User: How can an antibody grip a site where aromatic and aliphatic side chains, many on strands, lie among charged and polar groups? The target is a glyoxalase/bleomycin resistance protein/dioxygenase superfamily protein from Actinomycetes.

Target sequence: MSEVHRDGGSERRAFPVLYTPQVTATVRFYERLGFSRRVQHPSEGEPEFVGMVRDSAELAVAHSDIPARQDVGSVAADGPFELFVLLGDVDGTVRELREQGVPVVREPFDMPWGERVATLADPSGNRVAVASPVDSTRS

Starting Fv: VH: QVQLQESGPGLVKPSETLSLTCAVSGYSLGSFVPVGWIRQPPGKGLEWIGSILHHYLTLYNPSLKSRVTISVDTSKNQFSLKLSSVTAADTAVYYCAGVNNGGKLFDNWGQGTLVTVSS VL: QSVLTQPPSVSAAPGQKVTISCSGSSSNIGKRSVSWYQQLPGTAPKKLIYDNNKRPSGIPDRFSGSKSGTSATLGITGLQTGDEADYYCGTRDSSDNLVFGGGTKLEIK

This is the structural model for those sequences.
């Protein structure tokens, strides 16, 4: 039985972020599938972002406007999702994939929340955000 | 049982960067586990520094926003604080904290660590 | 200058009752829930009240909270010498920033 690695948070994971103008309705749909809300913003009232879990499974529901407000990539107002992928070396990954012809939608950049993030496009044009922690080389 | 523990240098020189780490045990810092930092100058009140709710949403106290970075290292189950260009006014006890279920103000606090900014 | 205003201190004898006020604005307390924290000398703060009037597990019912308009109140009955501490209110502003009151020192005489 494979489990999420628990040795102090050393986990490799990917999760979808589902963009919708109808956040509350979408969250309620996933609650009926057994997901529970874990984080919500704003913390009270109508949510614009909800992180959800079911056992080890994670997904998020976000208002379609959030990427524009956070400057973290571009998505259509309805329908598209973004796959968020945690990995160990964003700059190296981007360098290798660019040499192989992968479109780089957004160059690696240190985000305010302490992760280094880049955005790629897969062969079908789906947006993939790749991220690693901002490392200690910037001490 | 969730526990949080601050670590880092207790003395920082003016103009340098204050850097602290919070180790978390009892649960994993997943994609949706809010964490944050609060400080308290000696003899004074509490001041929220900032919180990370998830990869897309970080909130910082507007008065500190230009100098502060909070980050998460899920591989070590730790999160960190960096505060640049410190002065004596940044001398304080620094607390890390976690939030159970979204929307609640900090439920679990570390013991705090005093950081003194002095020549 | 704290966004939320609390009296700097209050005092009472053991067994008595005290209230601690927290004044905010329509953009914070008026729209957002209030929490209260106890900080015993030399220790980290501990949450006493959340969602205006709810107690975490382990907090005795002699601690109570209420909110009306743009103000909140912490009530403590049956005061004990171990209640001598600093008490802070906290809430969120319209941008979801966390804001605290300046703190109230409770002295037990």
């Amino acid at each position: 039985m494979s489990e999420v690695h628990r040795d102090g948070g050393s986990e490799r994971r990917a999760f979808p972020v589902l963009y919708t103008p109808q956040v509350t309705a979408t969250v309620r749909f996933y609650e009926r599938l057994g997901f529970s809300r874990r984080v919500q913003h704003p913390s009270e009232g109508e949510p614009e972002f909800v992180g959800m879990v079911r056992d080890s499974a994670e997904l998020a529901v976000a208002h379609s406007d959030i990427p524009a407000r956070q400057d973290v990539g571009s998505v259509a107002a309805d329908g598209p999702f973004e796959l968020f992928v945690l990995l160990g070396d964003v700059d190296g990954t981007v360098r290798e994939l660019r040499e192989q012809g992968v479109p780089v939608v957004r160059e690696p950049f240190d985000m305010p929340w302490g992760e280094r993030v880049a955005t790629l496009a897969d062969p079908s044009g789906n947006r993939v955000a790749v991220a690693s922690p901002v490392d200690s080389t910037r001490s | 049982q969730v526990q949080l523990q601050e670590s880092g240098p207790g003395l920082v020189k003016p103009s340098e960067t204050l850097s602290l780490t919070c180790a978390v045990s009892g649960y994993s810092l997943g994609s949706f586990v809010p964490v944050g930092w609060i400080r308290q100058p000696p003899g004074k009140g509490l001041e929220w520094i900032g919180s990370i709710l998830h990869h897309y949403l970080t909130l910082y106290n507007p008065s500190l926003k230009s100098r502060v970075t909070i980050s998460v290292d899920t591989s070590k189950n730790q999160f960190s604080l960096k505060l640049s260009s410190v002065t004596a006014a940044d001398t304080a006890v620094y607390y890390c904290a976690g939030v159970n279920n979204g929307g609640k103000l900090f439920d679990n606090w570390g013991q705090g660590t005093l950081v003194t900014v002095s020549s | 200058q704290s966004v939320l205003t609390q009296p700097p201190s209050v005092s009472a004898a053991p067994g008595q009752k005290v209230t601690i006020s927290c004044s905010g604005s329509s953009s914070n307390i008026g729209k957002r829930s209030v929490s209260w924290y106890q900080q015993l000398p030399g220790t980290a703060p501990k949450k006493l009240i959340y969602d205006n009037n709810k107690r975490p597990s382990g907090i005795p019912d002699r601690f109570s909270g209420s909110k009306s308009g743009t103000s909140a109140t912490l009530g403590i009955t049956g005061l004990q010498t171990g209640d001598e501490a600093d008490y802070y209110c906290g809430t969120r502003d319209s941008s979801d920033n966390l804001v605290f009151g300046g703190g109230t020192k409770l002295e037990i005489k």

Advisor: It has to cover nonpolar surface without leaving buried polar groups unpartnered. All structures here are computed, and each substitution's effect is inferred from a prediction of the interface, not measured. HC and LC mark the antibody's heavy and light chains, numbered sequentially along each. The starting design, our first incumbent, has no reliable placement on the target.

User: What does HC Val33→Ala + His55→Trp do in the first round?

Advisor: The pair is predicted to be tolerated, with no real change, so the incumbent stays. It trims CDR-H1 and enlarges a ring in CDR-H2, but neither design settles into a dependable pose.

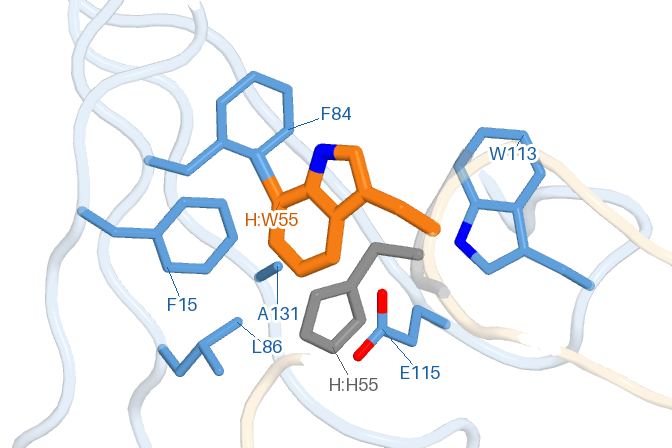
HC His55→Trp near target Phe15, Leu86 and Trp113, with the old side chain gray, the new one orange and target residues blue. Throughout, dashed lines are the polar contacts of just the one model drawn; only those that persist from model to model count as bonds in the text.

User: And HC His55→Lys + Gly102→Asp?

Advisor: Predicted affinity is lower. CDR-H2 gains a positive charge and CDR-H3 a negative one, but with placement still uncertain, no contact explains the decline.

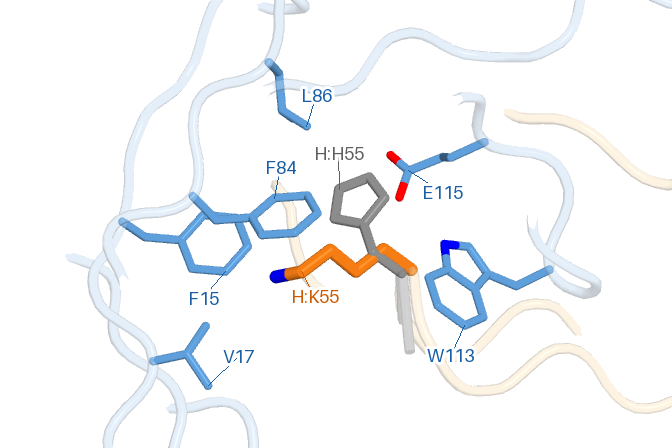
HC His55→Lys beside target Phe15, Trp113 and Glu115.

User: What about HC Tyr56→Arg + LC Asp96→Leu?

Advisor: This is predicted to be damaging. CDR-H2 trades a ring for a cation and CDR-L3 loses a carboxylate, though there is no trustworthy pose to show which matters.

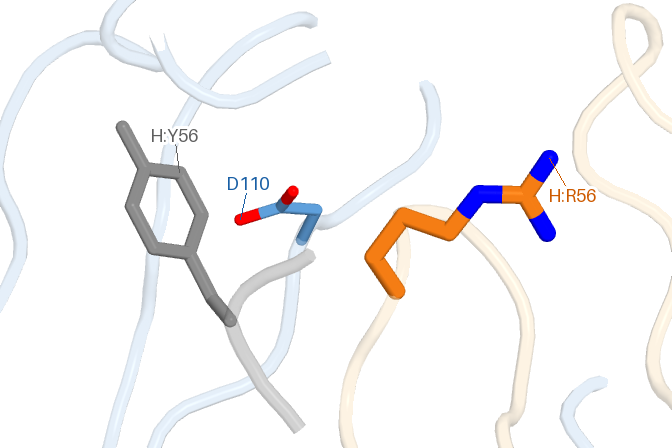
HC Tyr56→Arg near target Asp110, with the old binder laid onto the new pose.

User: How does HC Pro34→Thr + His55→Trp fare?

Advisor: Predicted affinity is far higher, and this becomes the incumbent. A defined pose emerges, with the broad indole of HC Trp55 against target Phe15, Leu86, Trp113, Glu115 and Ala131, a largely hydrophobic patch. HC Thr34 only grazes target Val39. The same tryptophan brought no gain in the first round, so removing proline may let CDR-H1 adopt a compatible shape, but neither substitution is tested alone.

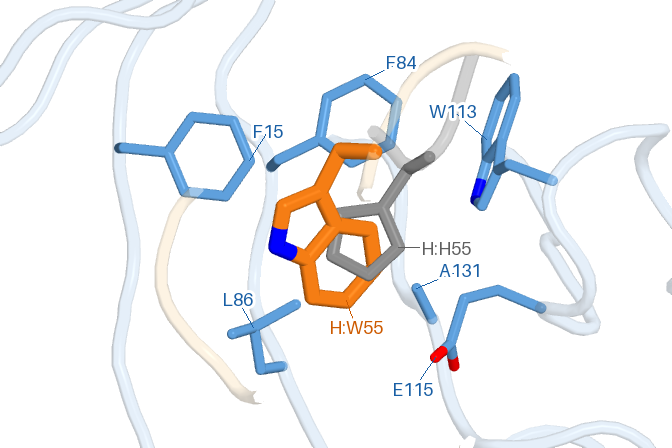
HC His55→Trp among target Phe15, Phe84, Leu86, Trp113, Glu115 and Ala131.

User: What follows from HC Phe32→Tyr + Tyr56→Arg?

Advisor: The pair is predicted to be severely damaging. In the incumbent, HC Phe32 nestles among target Phe15, Val39, Phe49, Gly51, Leu59 and Ala60. HC Tyr56 lies against target His41, Phe49 and Ile66 and hydrogen-bonds to Glu48. The variant has no clear placement, perhaps because it would bury a hydroxyl, or because arginine cannot replace the ring.

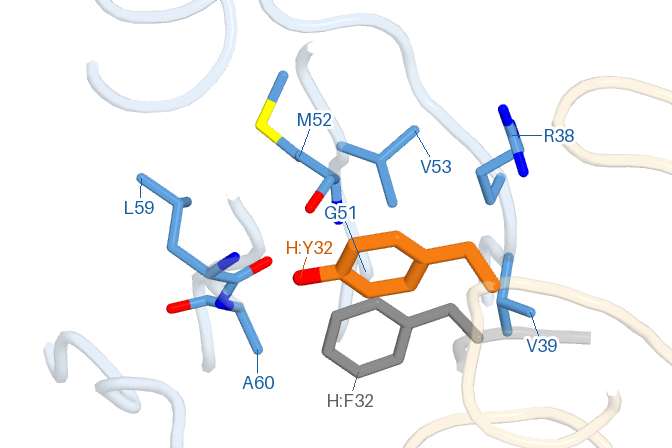
HC Phe32→Tyr laid onto the earlier pose, near target Val39, Gly51, Leu59 and Ala60.

User: And HC Val33→Ala + LC Arg92→Tyr?

Advisor: This is predicted to be advantageous, and both substitutions carry forward. In CDR-L3, LC Tyr92 rests against target Ser43, which the arginine only brushed. HC Ala33, like the valine, makes little contact. Hydrogen bonds appear from HC Thr34 to the target Arg38 backbone, between the HC Gly102 and target Arg37 backbones, and from LC Arg32 to target Ser43, although HC Asn101 and Lys104 lose packing. The loops may seat better overall.

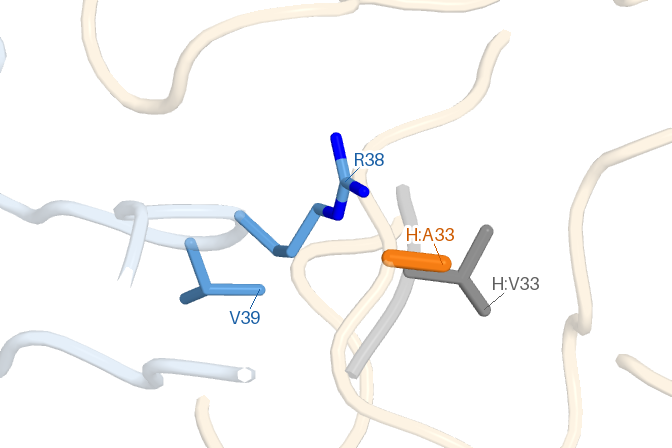
HC Val33→Ala beside target Arg38 and Val39.

User: What happens with HC Gly30→Glu + Phe32→Leu?

Advisor: Predicted affinity is far lower, and the pose becomes uncertain. The incumbent's HC Gly30 backbone hydrogen-bonds to target Arg13. Glutamate could restrict that stretch of CDR-H1, while leucine may fill the phenylalanine's pocket poorly.

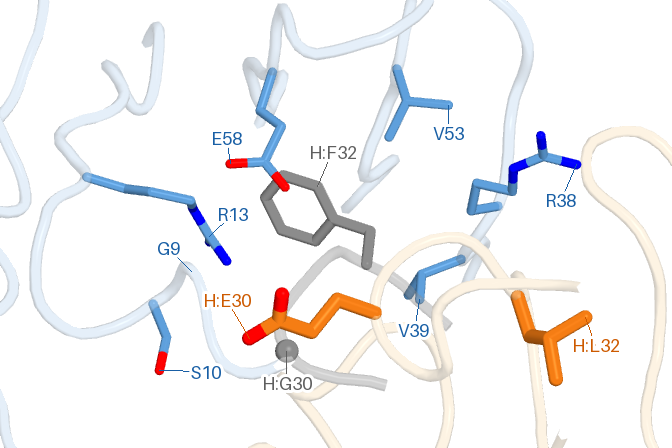
HC Gly30→Glu + Phe32→Leu laid onto the earlier pose, near target Arg13, Val39 and Glu58.

User: How about HC Ser31→Val + LC Arg32→Tyr?

Advisor: Together they are predicted to be very damaging. HC Ser31 hydrogen-bonds to target Glu58; valine offers a backbone bond instead, and leans on that glutamate and Phe15. In CDR-L1, the tyrosine stays against target Glu44 but lacks the arginine's bond to Ser43. Added nonpolar contact apparently cannot repay the lost side-chain bonds.

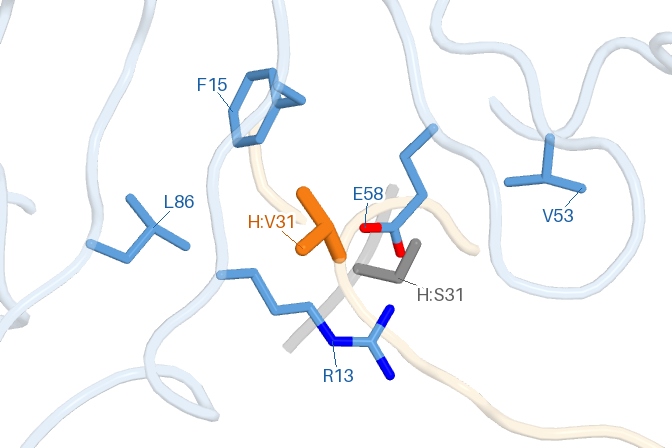
HC Ser31→Val near target Arg13, Phe15 and Glu58.

User: What of HC Ser31→Ala + Gly102→Thr?

Advisor: Predicted affinity is lower. HC Ala31 has no hydroxyl for target Glu58, and HC Thr102 touches target Arg37 without glycine's backbone pairing. The bond from LC Arg32 to target Ser43 also goes, so several polar losses may contribute.

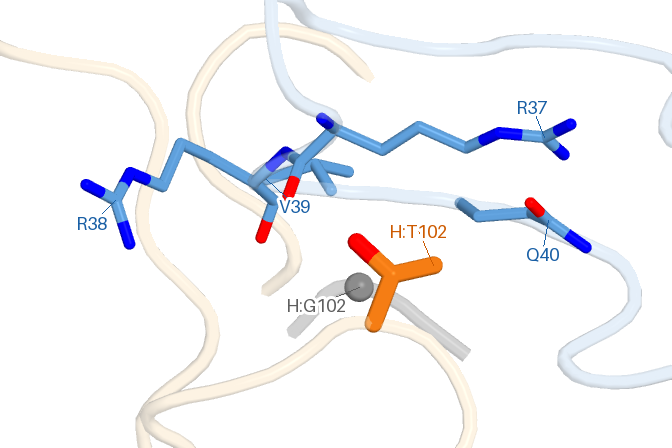
HC Gly102→Thr alongside target Arg37, Arg38, Val39 and Gln40.

User: And HC Ser31→Gly + Ile52→Trp?

Advisor: Here predicted affinity is much lower. HC Trp52 bonds to the backbone of target Trp113, replacing isoleucine's packing, while HC Gly31 gives up the bond to target Glu58. HC Gly30 and Thr34 lose their hydrogen bonds too, suggesting a wider disturbance of CDR-H1.

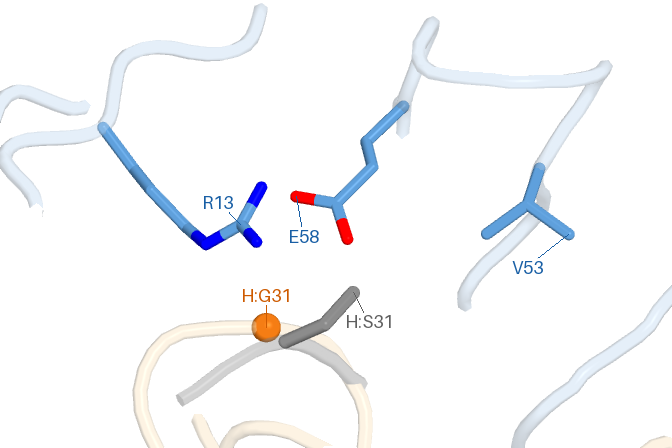
HC Ser31→Gly near target Arg13, Val53 and Glu58.

User: What does HC Trp55→Gln + Leu57→Ile do?

Advisor: It is predicted to be strongly damaging. HC Gln55 still meets target Phe15 and hydrogen-bonds to Glu115, but abandons the indole's contacts with Phe84, Leu86, Trp113 and Ala131. HC Ile57 only skims target His41, where leucine sat firmly. The new bond probably cannot offset so much uncovered hydrophobic surface.

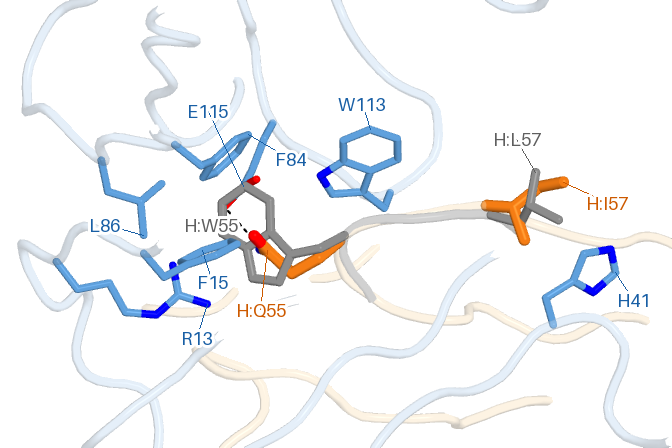
HC Trp55→Gln + Leu57→Ile with target Phe15, His41, Trp113 and Glu115.

User: How does a round with HC Tyr27→Arg + Gly103→Ser go?

Advisor: Predicted affinity is far lower. HC Tyr27 lies against target Arg38, and HC Gly103 lightly touches target Gln40 and Ser43; neither replacement holds a steady contact. The pose shifts, taking HC Phe32 off target Phe15 and Val39. Repulsion between the arginines is one possible cause.

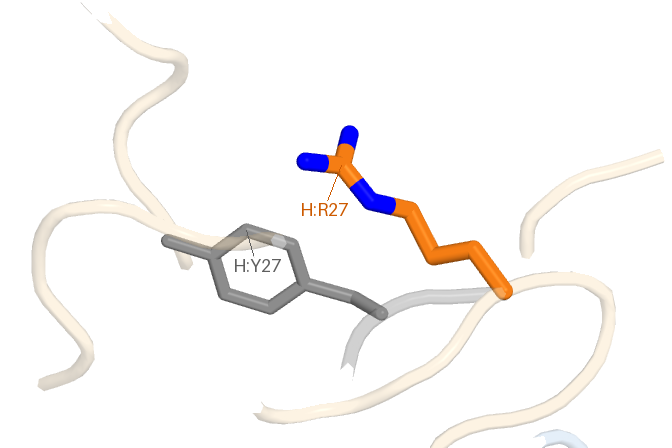
HC Tyr27→Arg, with the old binder laid onto the new pose and no target residue close enough to draw.

User: What about HC Thr34→Ala + LC Arg32→Tyr?

Advisor: The combination is predicted to be damaging. Alanine cannot make threonine's bond to the target Arg38 backbone, and LC Tyr32 again keeps contact with target Glu44 while losing the bond to Ser43. Either loss might account for it.

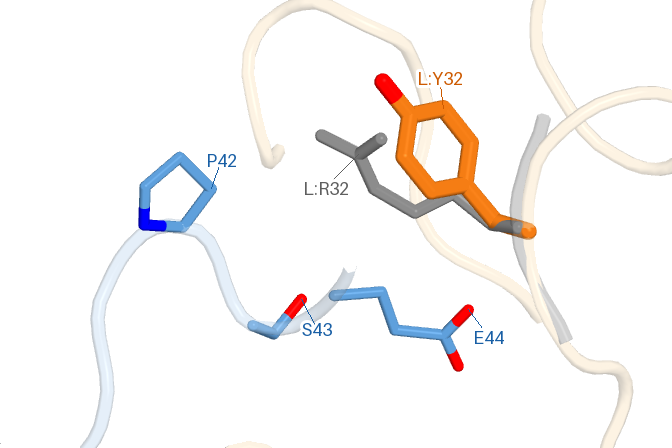
LC Arg32→Tyr beside target Pro42, Ser43 and Glu44.

User: And HC Leu53→Phe + His54→Thr?

Advisor: Predicted affinity is higher, making this the incumbent. HC Phe53 keeps leucine's contacts with target Val39 and His41 and extends to Gln40. HC Thr54, like histidine, sits against target Trp113, now joined by framework HC Val72, while HC Asn101 gains packing and a hydrogen bond with target Arg38. A closer overall fit plausibly outweighs the hydrogen bonds that HC Thr34 and LC Arg32 lose.

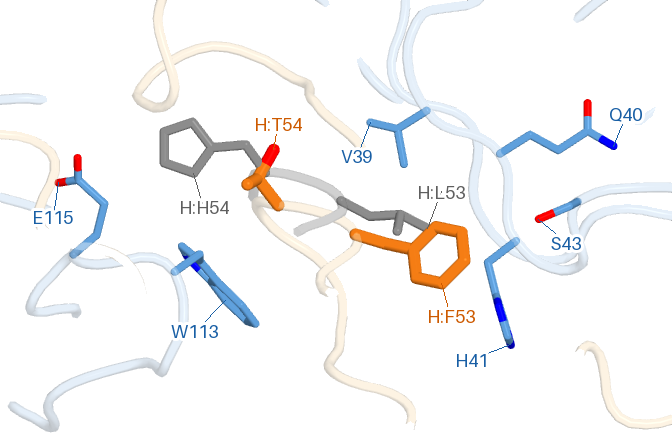
HC Leu53→Phe + His54→Thr with target Val39, Gln40, His41 and Trp113.

User: What comes of HC Phe32→Glu + Thr34→Glu?

Advisor: They are predicted to be severely damaging, and no dependable pose remains. HC Thr34 now makes only glancing contact, but HC Phe32 fills a mostly nonpolar pocket, where stripping water from a carboxylate would probably be costly.

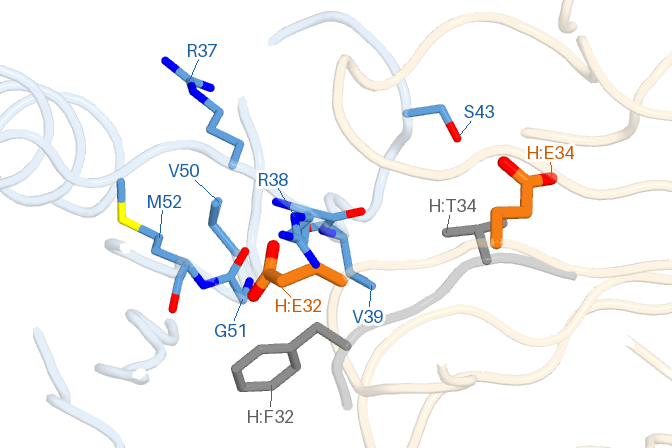
HC Phe32→Glu + Thr34→Glu laid onto the earlier pose, near target Arg38, Val39, Gly51 and Met52.

User: How about HC Leu57→Pro + LC Asp96→Phe?

Advisor: Predicted affinity is much lower, with the placement unresolved. The incumbent's LC Asp96 hydrogen-bonds to target His41 and to both side chain and backbone of Ser43, which a phenyl ring cannot do. Proline may also distort CDR-H2 where HC Leu57 meets target His41.

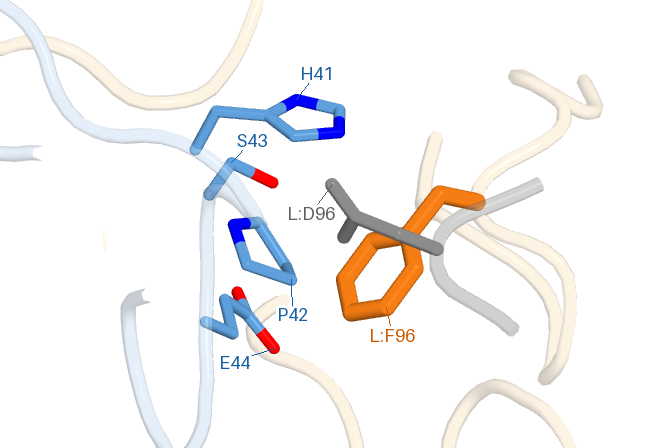
LC Asp96→Phe beside target His41, Pro42, Ser43 and Glu44.

User: Which design is best overall?

Advisor: The one carrying HC Val33→Ala + Pro34→Thr + Leu53→Phe + His54→Thr + His55→Trp + LC Arg92→Tyr. Its predicted affinity is far higher than the start's, and its interface is confidently modelled.

Final Fv: VH: QVQLQESGPGLVKPSETLSLTCAVSGYSLGSFATVGWIRQPPGKGLEWIGSIFTWYLTLYNPSLKSRVTISVDTSKNQFSLKLSSVTAADTAVYYCAGVNNGGKLFDNWGQGTLVTVSS VL: QSVLTQPPSVSAAPGQKVTISCSGSSSNIGKRSVSWYQQLPGTAPKKLIYDNNKRPSGIPDRFSGSKSGTSATLGITGLQTGDEADYYCGTYDSSDNLVFGGGTKLEIK

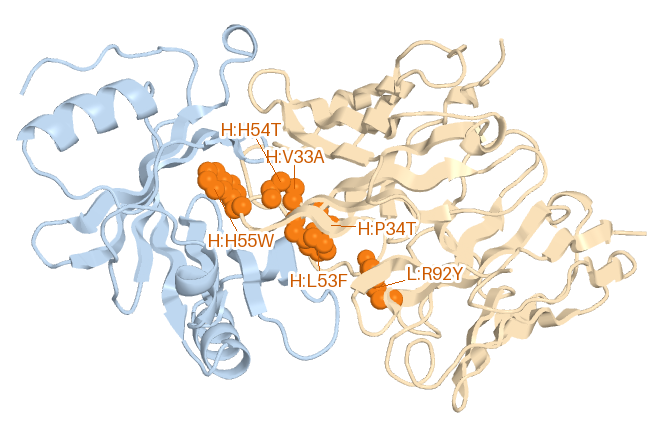
The whole final complex, with the target pale blue, the binder pale orange and side chains that differ from the start as orange spheres.

User: What does this target want from a binder?

Advisor: The predictions favor aromatic anchors: HC Phe32 among target Phe15, Val39 and Phe49, HC Trp55 across target Phe15, Leu86 and Trp113, and HC Phe53 and Tyr56 around target His41. They also favor short polar partners, with HC Ser31 for target Glu58 and LC Asp96 for target His41 and Ser43. At the edges, HC Tyr27 meets target Arg38, and LC Tyr92 and Arg32 meet target Ser43 and Glu44. Small residues suit HC positions 33, 34 and 54, with glycine retained at 30, 102 and 103.

They disfavor shrinking the anchors or making them polar or charged, placing a cation beside target Arg38, and trading hydrogen-bonding side chains for nonpolar bulk. Because the substitutions come in pairs, each single-position preference remains an inference.